# Antibody Fv variants against a Natrinema DUF2249 domain-containing protein

The target is a DUF2249 domain-containing protein from Natrinema.

Target sequence: MQSPASIVDRTDAPDDRQTETIDVRSAGPPEPLQRTLETLVDLPDETVLVQRNDRVPQFLFPKLDDRGYSYETVERDDDVVTVIWRV

Starting Fv, numbered sequentially along each chain: VH: QVQLVQSGAEVKKPGASVKVSCKAFGYTFTFLIIHWVRQAPGQGLEWVGWILPSLGNTNYAQKFQGRVTMTRDTSISTAYMELSRLRSDDTAVYYCARQNTKINAFDIWGQGTMVTVSS VL: DIQMTQSPSSVSASVGDRVTIACRASESIGSYLNWYQQRPGKAPQLLIYAASSLHSGVPSRFSGSGSGTDFTLTINSLQPEDFATYYCQQGYSENWTFGGGTKLEIK

Here is the predicted structure of the unmutated complex.
């Protein structure tokens, strides 16, 4: 299983920042959205958030856009990872 | 103990708006998602949408987009659903329900609010 | 939206019978399938969550099975109090949907 930092390297996200990971694969909607947005409220701007999900979190993307975040999703065999950061 | 208590029945004319309330008791209101579901007389259950009480974010069924607004007041543990430009086919019982996130299901329902829209 | 199709729309059965109700999703929903019972004039009540898990206080004569697109609610040894309408519901997508309901009438 790849570490959150190595997943960040597969994206355009900054690779020299702290990372924080949440795993929402066992949660049903809209809990993944709720947990991700709540985590971002308190997240330091220099910290990259890594979300593990069982699907592409399509309802999250407009909310991230509205809040000025950059993000990239990597689909893997076992999960879907979304890396979220501020420029 | 744990319960959702809704506002009383409403009679409205076509074109008006209605706002239904749903007050939570016995649990931390901001922890669990609130859904709204309606049921026209003799018909099945129809999902209207949900609200995240902690953040105020909402999601509505496409059929109601543009006519429904869901809000909440966390200081009194109350969720609201407002439906505008009412039509006779909006006549229904409107339920609120909480989503228990551990089981991903609606484990507690309000008693329902009858909204009648008639000329 | 994910369409949920229930069959039959109504069924009549006798006390003691075994009744099955089907629910089909228009796309795979894993096990994110719930069943509710609604007695006349009452709010719905949760029976089964996660396709097969009985909610607290639900009699063991109720059972659920299935995954993906095809799901079944079974009532073994039907009782008079089981007269109600039954709804399936998917909670897989952000837009939740219910099946059309199955009305169970006791002969």
């Amino acid at each position: 299983m790849q570490s959150p930092a190595s997943i960040v390297d597969r994206t355009d996200a900054p690779d020299d920042r702290q990372t924080e990971t949440i795993d929402v694969r066992s949660a049903g909607p809209p809990e993944p959205l709720q947990r991700t947005l709540e985590t971002l409220v308190d997240l330091p701007d220099e910290t990259v958030l890594v979300q593990r999900n069982d699907r592409v979190p399509q309802f999250l993307f407009p909310k991230l856009d509205d809040r000025g975040y950059s993000y990239e999703t990597v689909e893997r065999d076992d999960d879907v990872v979304t890396v979220i950061w501020r420029v | 103990q744990v319960q959702l208590v809704q506002s009383g029945a409403e009679v409205k004319k076509p074109g008006a708006s209605v706002k239904v309330s749903c007050k939570a008791f016995g649990y931390t209101f901001t922890f669990l998602i609130i859904h709204w579901v309606r049921q026209a007389p003799g018909q099945g259950l129809e999902w209207v949408g949900w609200i995240l009480p902690s953040l105020g974010n909402t999601n509505y069924a496409q059929k109601f987009q543009g006519r429904v607004t869901m809000t909440r007041d966390t200081s009194i543990s109350t969720a609201y659903m407002e439906l505008s430009r009412l039509r006779s086919d909006d006549t229904a019982v409107y339920y609120c329900a909480r989503q228990n996130t551990k089981i991903n299901a609606f484990d507690i329902w309000g008693q329902g609010t009858m909204v009648t829209v008639s000329s | 939206d994910i369409q949920m199709t229930q069959s039959p729309s109504s069924v009549s059965a006798s006390v003691g019978d075994r009744v099955t109700i089907a629910c089909r999703a228009s796309e795979s929903i894993g096990s994110y399938l719930n069943w509710y019972q609604q007695r006349p004039g009452k709010a719905p009540q949760l029976l089964i969550y996660a396709a097969s898990s009985l909610h607290s206080g639900v009699p063991s004569r109720f059972s659920g099975s299935g995954s993906g697109t095809d799901f079944t609610l079974t009532i073994n040894s039907l009782q008079p109090e089981d007269f109600a309408t039954y709804y399936c519901q998917q909670g897989y997508s952000e837009n939740w949907t219910f099946g059309g309901g199955t009305k169970l009438e006791i002969k």

Neither the structures nor the effects described here have been tested in the laboratory; all are predictions from models.

(1) Heavy-chain Leu55→Glu, in CDR-H2, is predicted to weaken binding relative to the starting design. The leucine rests against Leu37 and Glu38 on a target helix, whereas the glutamate candidate cannot be placed on the target with confidence. A carboxylate probably suits neither neighbour, since one is hydrophobic and the other is also negatively charged. The starting Fv remains the working design.

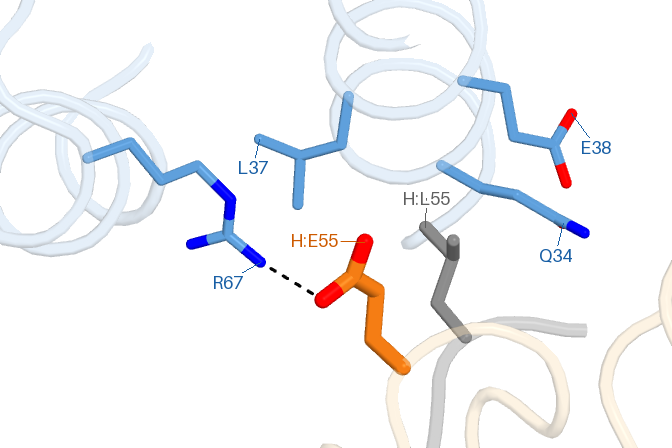
Heavy-chain Leu55→Glu, with the old side chain in gray, the new one in orange, and target Gln34, Leu37, Glu38 and Arg67 in blue. Each close-up shows one of several predicted models, with close polar atoms joined by dashes; only those that persist from model to model count as bonds in the text.

(2) Light-chain Ser93→Gly, in CDR-L3, is predicted to weaken binding. The serine only grazes target Pro29 and Arg55, yet the candidate has no reliable binding geometry. So little contact hardly explains the result, although glycine may loosen a loop whose adjacent residues, light-chain Tyr92 and Glu94, both engage the target. Serine is retained.

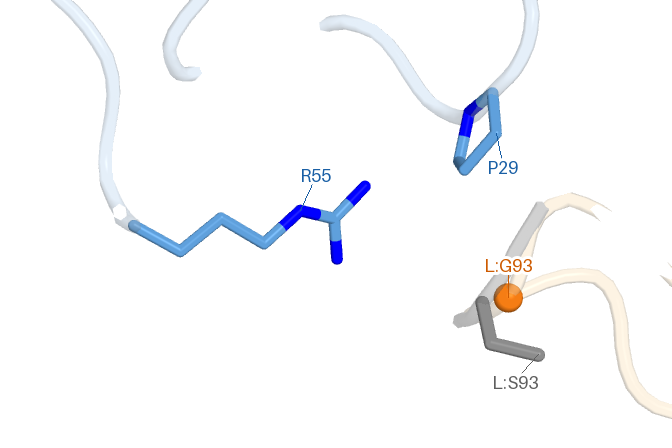
Light-chain Ser93→Gly, shown with target Pro29 and Arg55.

(3) With heavy-chain Phe31→Lys, in CDR-H1, binding is predicted to strengthen greatly. Phenylalanine makes only marginal contact with target Gln34, while the lysine forms a hydrogen bond to it through its own backbone. Because that bond does not use the lysine amine, the side chain may act indirectly, by letting the loop settle or by placing a positive charge near a helix that bears target Glu31 and Glu38. This candidate becomes the working design.

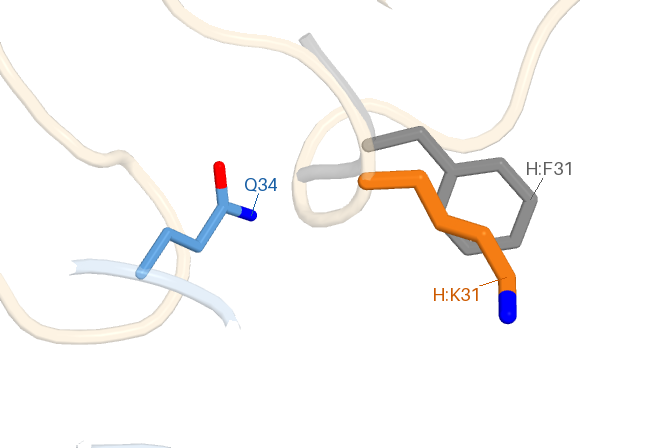
Heavy-chain Phe31→Lys, shown with target Gln34.

(4) Heavy-chain Lys31→Glu/Thr101→Gly, in CDR-H1 and CDR-H3, is predicted to weaken binding. The new glutamate keeps the backbone hydrogen bond to target Gln34, but glycine gives up most of the packing that threonine provides against target Glu31. The lost packing, a more flexible loop or the charge reversal near an acidic helix could each contribute, and the two mutations cannot be separated here. Neither is kept.

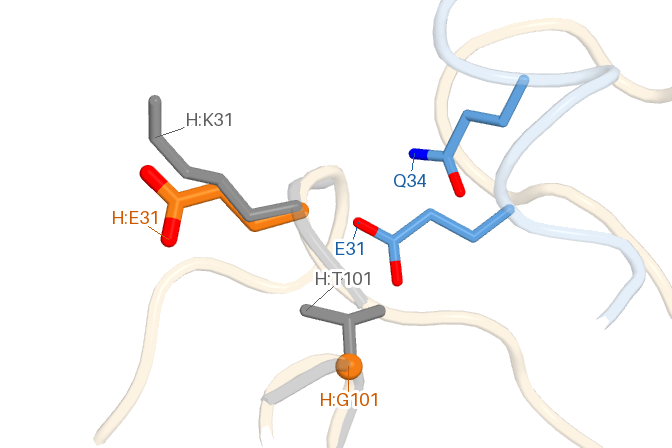
Heavy-chain Lys31→Glu/Thr101→Gly, shown with target Glu31 and Gln34.

(5) The candidate carrying heavy-chain Gln99→Arg/light-chain Glu94→Val, in CDR-H3 and CDR-L3, is predicted to weaken binding sharply. In the working design, the glutamine hydrogen-bonds to the backbone of target Pro29, and the glutamate lies against target Pro29, Pro30 and Phe59. The mutated complex is too uncertain for new contacts to be assigned. Both mutations may disturb the fit around the same proline-containing loop, but their shares are unknown, and both are dropped.

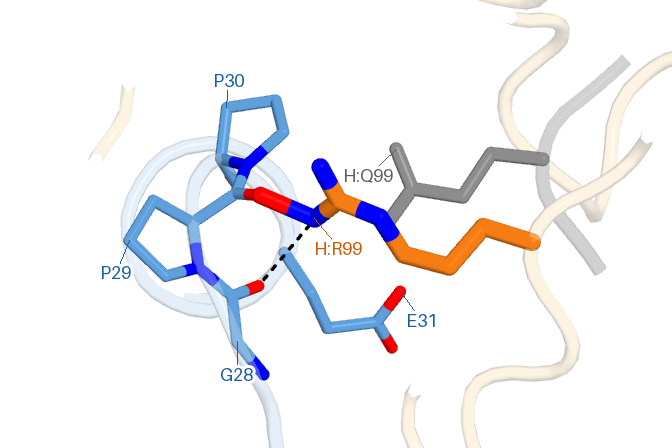
Heavy-chain Gln99→Arg, shown with target Gly28, Pro29, Pro30 and Glu31.

(6) Heavy-chain Trp50→Ile, in CDR-H2, is predicted to weaken binding severely. The tryptophan sits against target Pro30, and with isoleucine no dependable pose emerges. Aromatic faces pair well with proline rings, and a smaller, branched side chain probably cannot supply the same broad surface. The working design is unchanged.

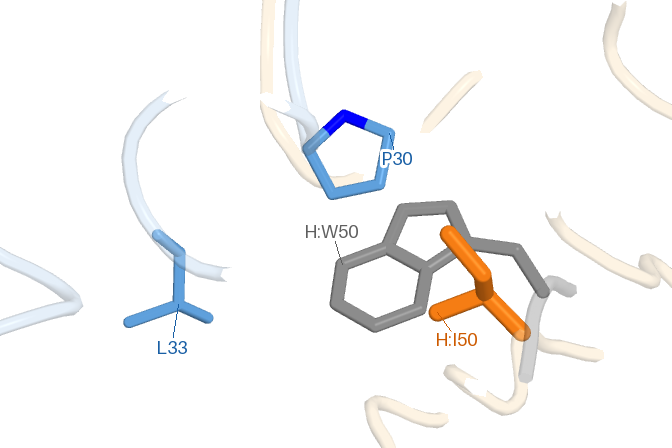
Heavy-chain Trp50→Ile, shown with target Pro30 and Leu33.

(7) Heavy-chain Thr101→Leu/light-chain Tyr32→Arg, in CDR-H3 and CDR-L1, is predicted to strengthen binding. Leucine preserves the packing against target Glu31. Where tyrosine only skims target residues Arg25 to Gly28, Asp54 and Arg55, arginine hydrogen-bonds to the backbone of Arg25 and Ala27 and forms a salt bridge with Asp54. It also brings a like charge close to target Arg55, and two contacts disappear elsewhere: heavy-chain Ile33 with target Gln34, and light-chain Glu94 with target Pro30. The new polar bonds plausibly outweigh these costs, although the leucine may also contribute and neither mutation is tested alone. Both enter the working design.

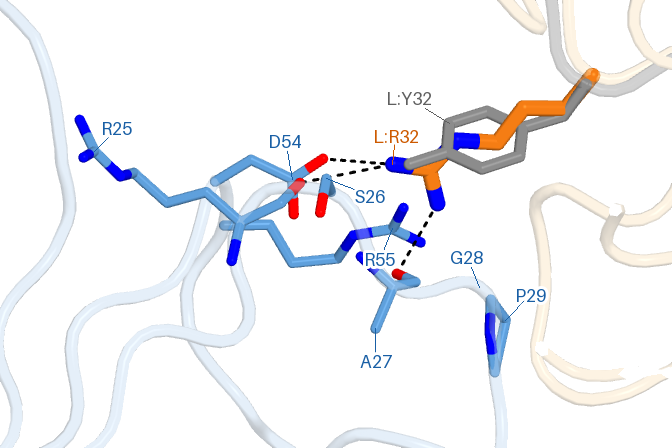
Light-chain Tyr32→Arg, shown with target Arg25 to Pro29, Asp54 and Arg55.

(8) For light-chain Gly91→Glu/Ser93→Thr, both in CDR-L3, binding is predicted to weaken greatly. Before and after mutation, position 91 only brushes target Gly28 and Pro29, as position 93 does target Pro29 and Arg55. Heavy-chain Asn104 even gains a hydrogen bond to the backbone of target Gly28, so the contacts do not explain the outcome. Loop strain or a poorly solvated charge is possible. The pair is discarded.

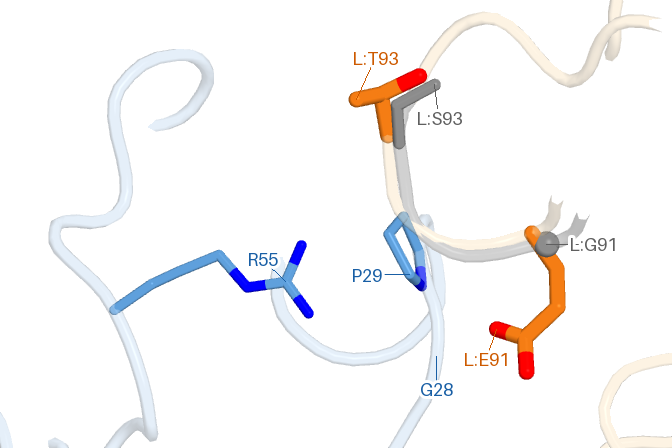
Light-chain Gly91→Glu/Ser93→Thr, shown with target Gly28, Pro29 and Arg55.

(9) Heavy-chain Gln99→Phe, in CDR-H3, is predicted to weaken binding markedly. The hydrogen bond to the backbone of target Pro29 gives way to packing against Pro30. Heavy-chain Ile33, Trp50 and Leu55 gain contacts with target Gln34, Leu33 and Val41, respectively. However, heavy-chain Leu52 loses target Pro30, and light-chain Arg32 loses its bonds to the backbone of target Arg25 and Ala27. The ring appears to shift the interface, and the added packing seems a poor exchange for the hydrogen bonds that hold the target loop. Glutamine stays.

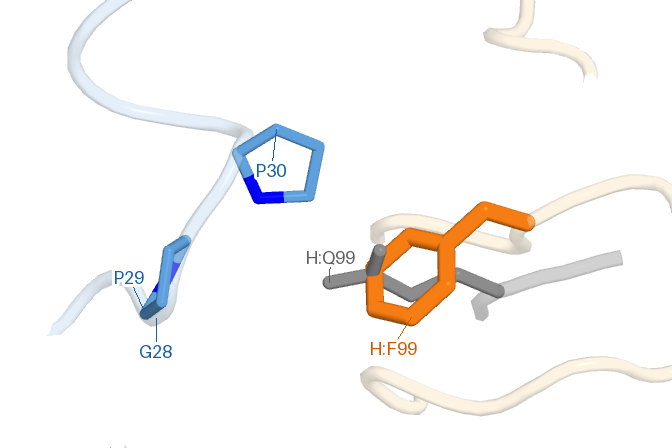
Heavy-chain Gln99→Phe, shown with target Gly28, Pro29 and Pro30.

(10) Light-chain Glu94→Asp, in CDR-L3, is predicted to weaken binding. Glutamate contacts both target Pro29 and Phe59, whereas aspartate keeps only Phe59. The charge is the same, which suggests that the shorter reach is a disadvantage in this working design. The mutation is not adopted.

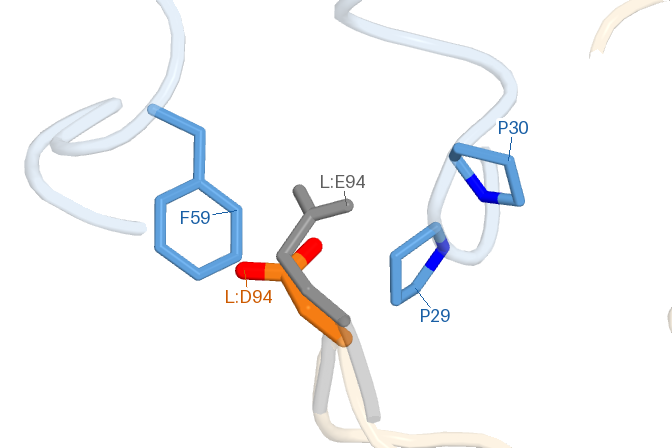
Light-chain Glu94→Asp, shown with target Pro29, Pro30 and Phe59.

(11) When heavy-chain Ile33→Asn is introduced in CDR-H1, binding is predicted to weaken substantially. Asparagine still lies against target Pro30 and adds a hydrogen bond to target Gln34, so the contacts alone do not account for the loss. One reading is that a hydrophobic neighbour suits the proline better, and that removing water from an amide costs more than the new bond returns. Isoleucine is retained.

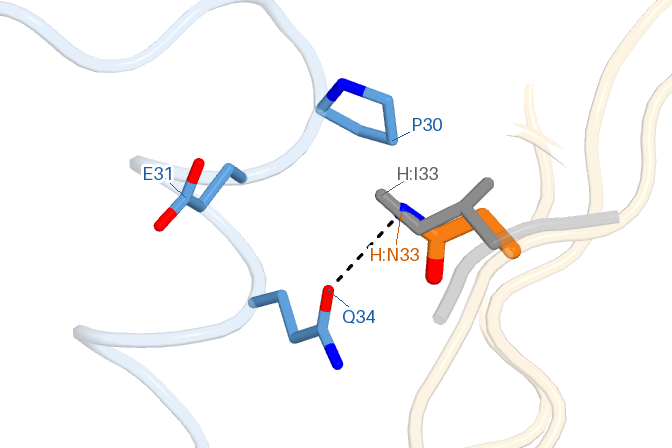
Heavy-chain Ile33→Asn, shown with target Pro30, Glu31 and Gln34.

(12) Heavy-chain Leu52→Ile, in CDR-H2, is predicted to strengthen binding. Isoleucine keeps the contacts with target Pro30 and Gln34 and also reaches target Leu33, although heavy-chain Leu55 loses its packing against target Glu38. The two side chains are isomers, so the gain probably comes from a branching pattern that better fits the start of the helix. The mutation is carried forward.

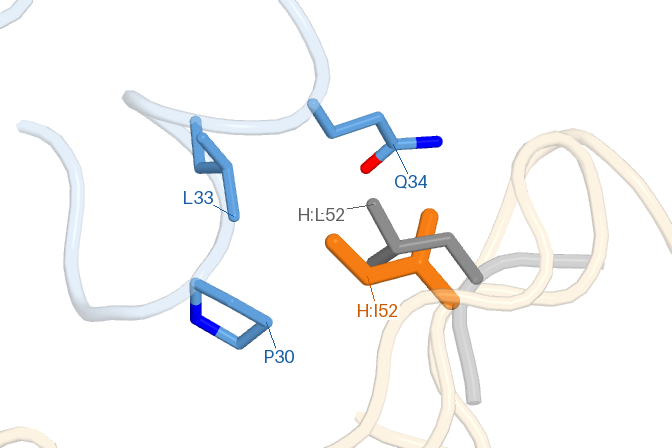
Heavy-chain Leu52→Ile, shown with target Pro30, Leu33 and Gln34.

(13) Light-chain Trp96→Ile, in CDR-L3, is predicted to weaken binding. Tryptophan donates a hydrogen bond to the backbone of target Pro29, while isoleucine makes no persistent contact with the target. The position probably needs the reach and NH group of the indole, which hydrophobicity alone does not replace. The working design keeps tryptophan.

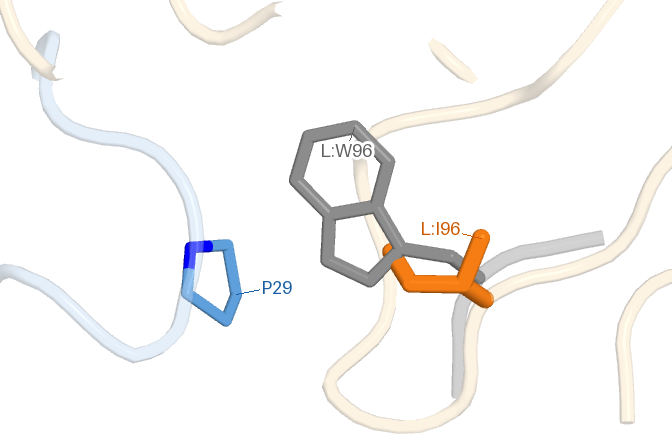
Light-chain Trp96→Ile, shown with target Pro29.

(14) With heavy-chain Asn57→Ile, in CDR-H2, binding is predicted to strengthen. Asparagine has only glancing contact with target Leu33, Leu37 and Lys63, whereas isoleucine settles against Lys63. Lysine has a long hydrocarbon stem beneath its charged tip, which likely offers a suitable surface for a nonpolar partner. This candidate becomes the working design.

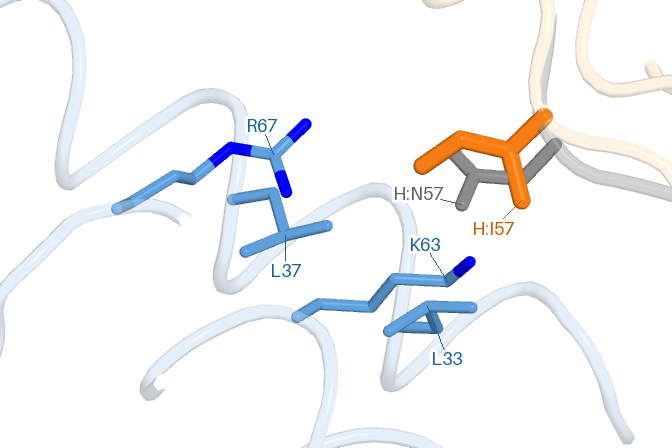
Heavy-chain Asn57→Ile, shown with target Leu33, Leu37, Lys63 and Arg67.

(15) Light-chain Glu94→Asp, now in a design containing heavy-chain Ile52 and Ile57, is predicted to leave binding essentially unchanged. Glutamate's packing against target Pro29 and Phe59 dwindles to faint contact with aspartate. The contacts do not explain why the mutation costs less than in candidate 10, though the altered CDR-H2 may make the interface more tolerant. With no advantage predicted, glutamate stays.

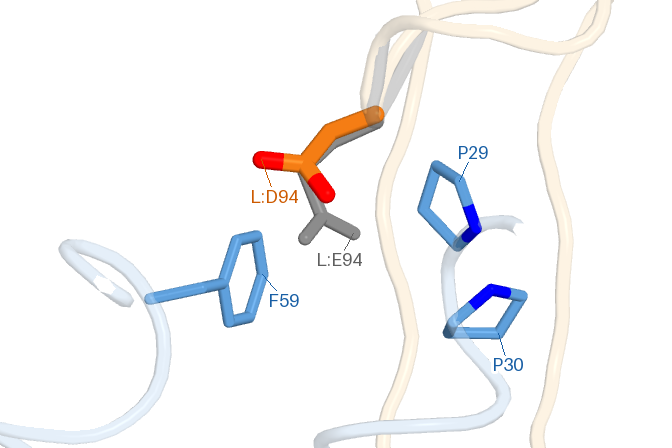
Light-chain Glu94→Asp, shown with target Pro29, Pro30 and Phe59.

The best design overall is candidate 14, which carries heavy-chain Phe31→Lys/Leu52→Ile/Asn57→Ile/Thr101→Leu and light-chain Tyr32→Arg. Together these mutations are predicted to strengthen binding greatly over the start, and the interface is modelled with confidence.

Final Fv: VH: QVQLVQSGAEVKKPGASVKVSCKAFGYTFTKLIIHWVRQAPGQGLEWVGWIIPSLGITNYAQKFQGRVTMTRDTSISTAYMELSRLRSDDTAVYYCARQNLKINAFDIWGQGTMVTVSS VL: DIQMTQSPSSVSASVGDRVTIACRASESIGSRLNWYQQRPGKAPQLLIYAASSLHSGVPSRFSGSGSGTDFTLTINSLQPEDFATYYCQQGYSENWTFGGGTKLEIK

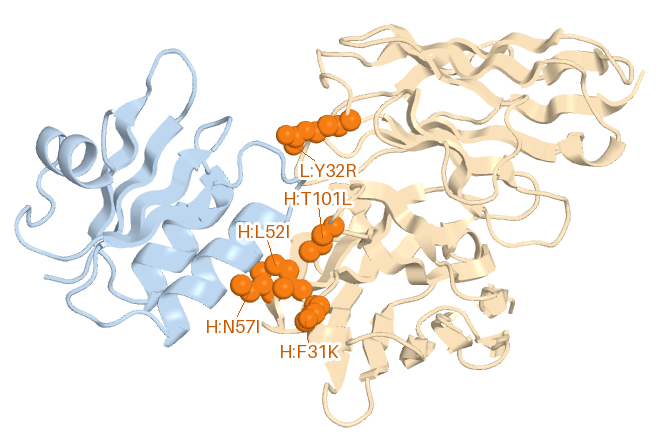
The whole final complex, with the target in pale blue, the binder in pale orange, and side chains that differ from the start as orange spheres.

The predictions favor a binder that surrounds target Pro29 and Pro30 with two kinds of side chain. Hydrogen-bond donors, heavy-chain Gln99 and light-chain Trp96, hold the backbone of Pro29, while aromatic heavy-chain Trp50 and aliphatic Ile33 and Ile52 cover Pro30. Along the target helices, nonpolar residues are favored at heavy-chain 55, against target Leu37 and Glu38, and at heavy-chain 57, against target Lys63. Heavy-chain Ser54 and Asn59 and light-chain Tyr92 contact target Glu38, Phe59 and Arg55, respectively, but are not varied.

Lysine is strongly favored over phenylalanine at heavy-chain 31, although its backbone bond is not among the final contacts. Light-chain Arg32, which reaches the target loop backbone and Asp54, and heavy-chain Leu101, against target Glu31, are supported only as a pair. At light-chain 94, glutamate matches or outperforms aspartate, depending on the rest of the design.

The predictions disfavor trading the hydrogen bonds to target Pro29 for hydrophobic side chains, shrinking heavy-chain Trp50, placing asparagine at heavy-chain 33 or glutamate at heavy-chain 55, and making the substitutions tried at light-chain 91 and 93, despite how little those two positions touch the target.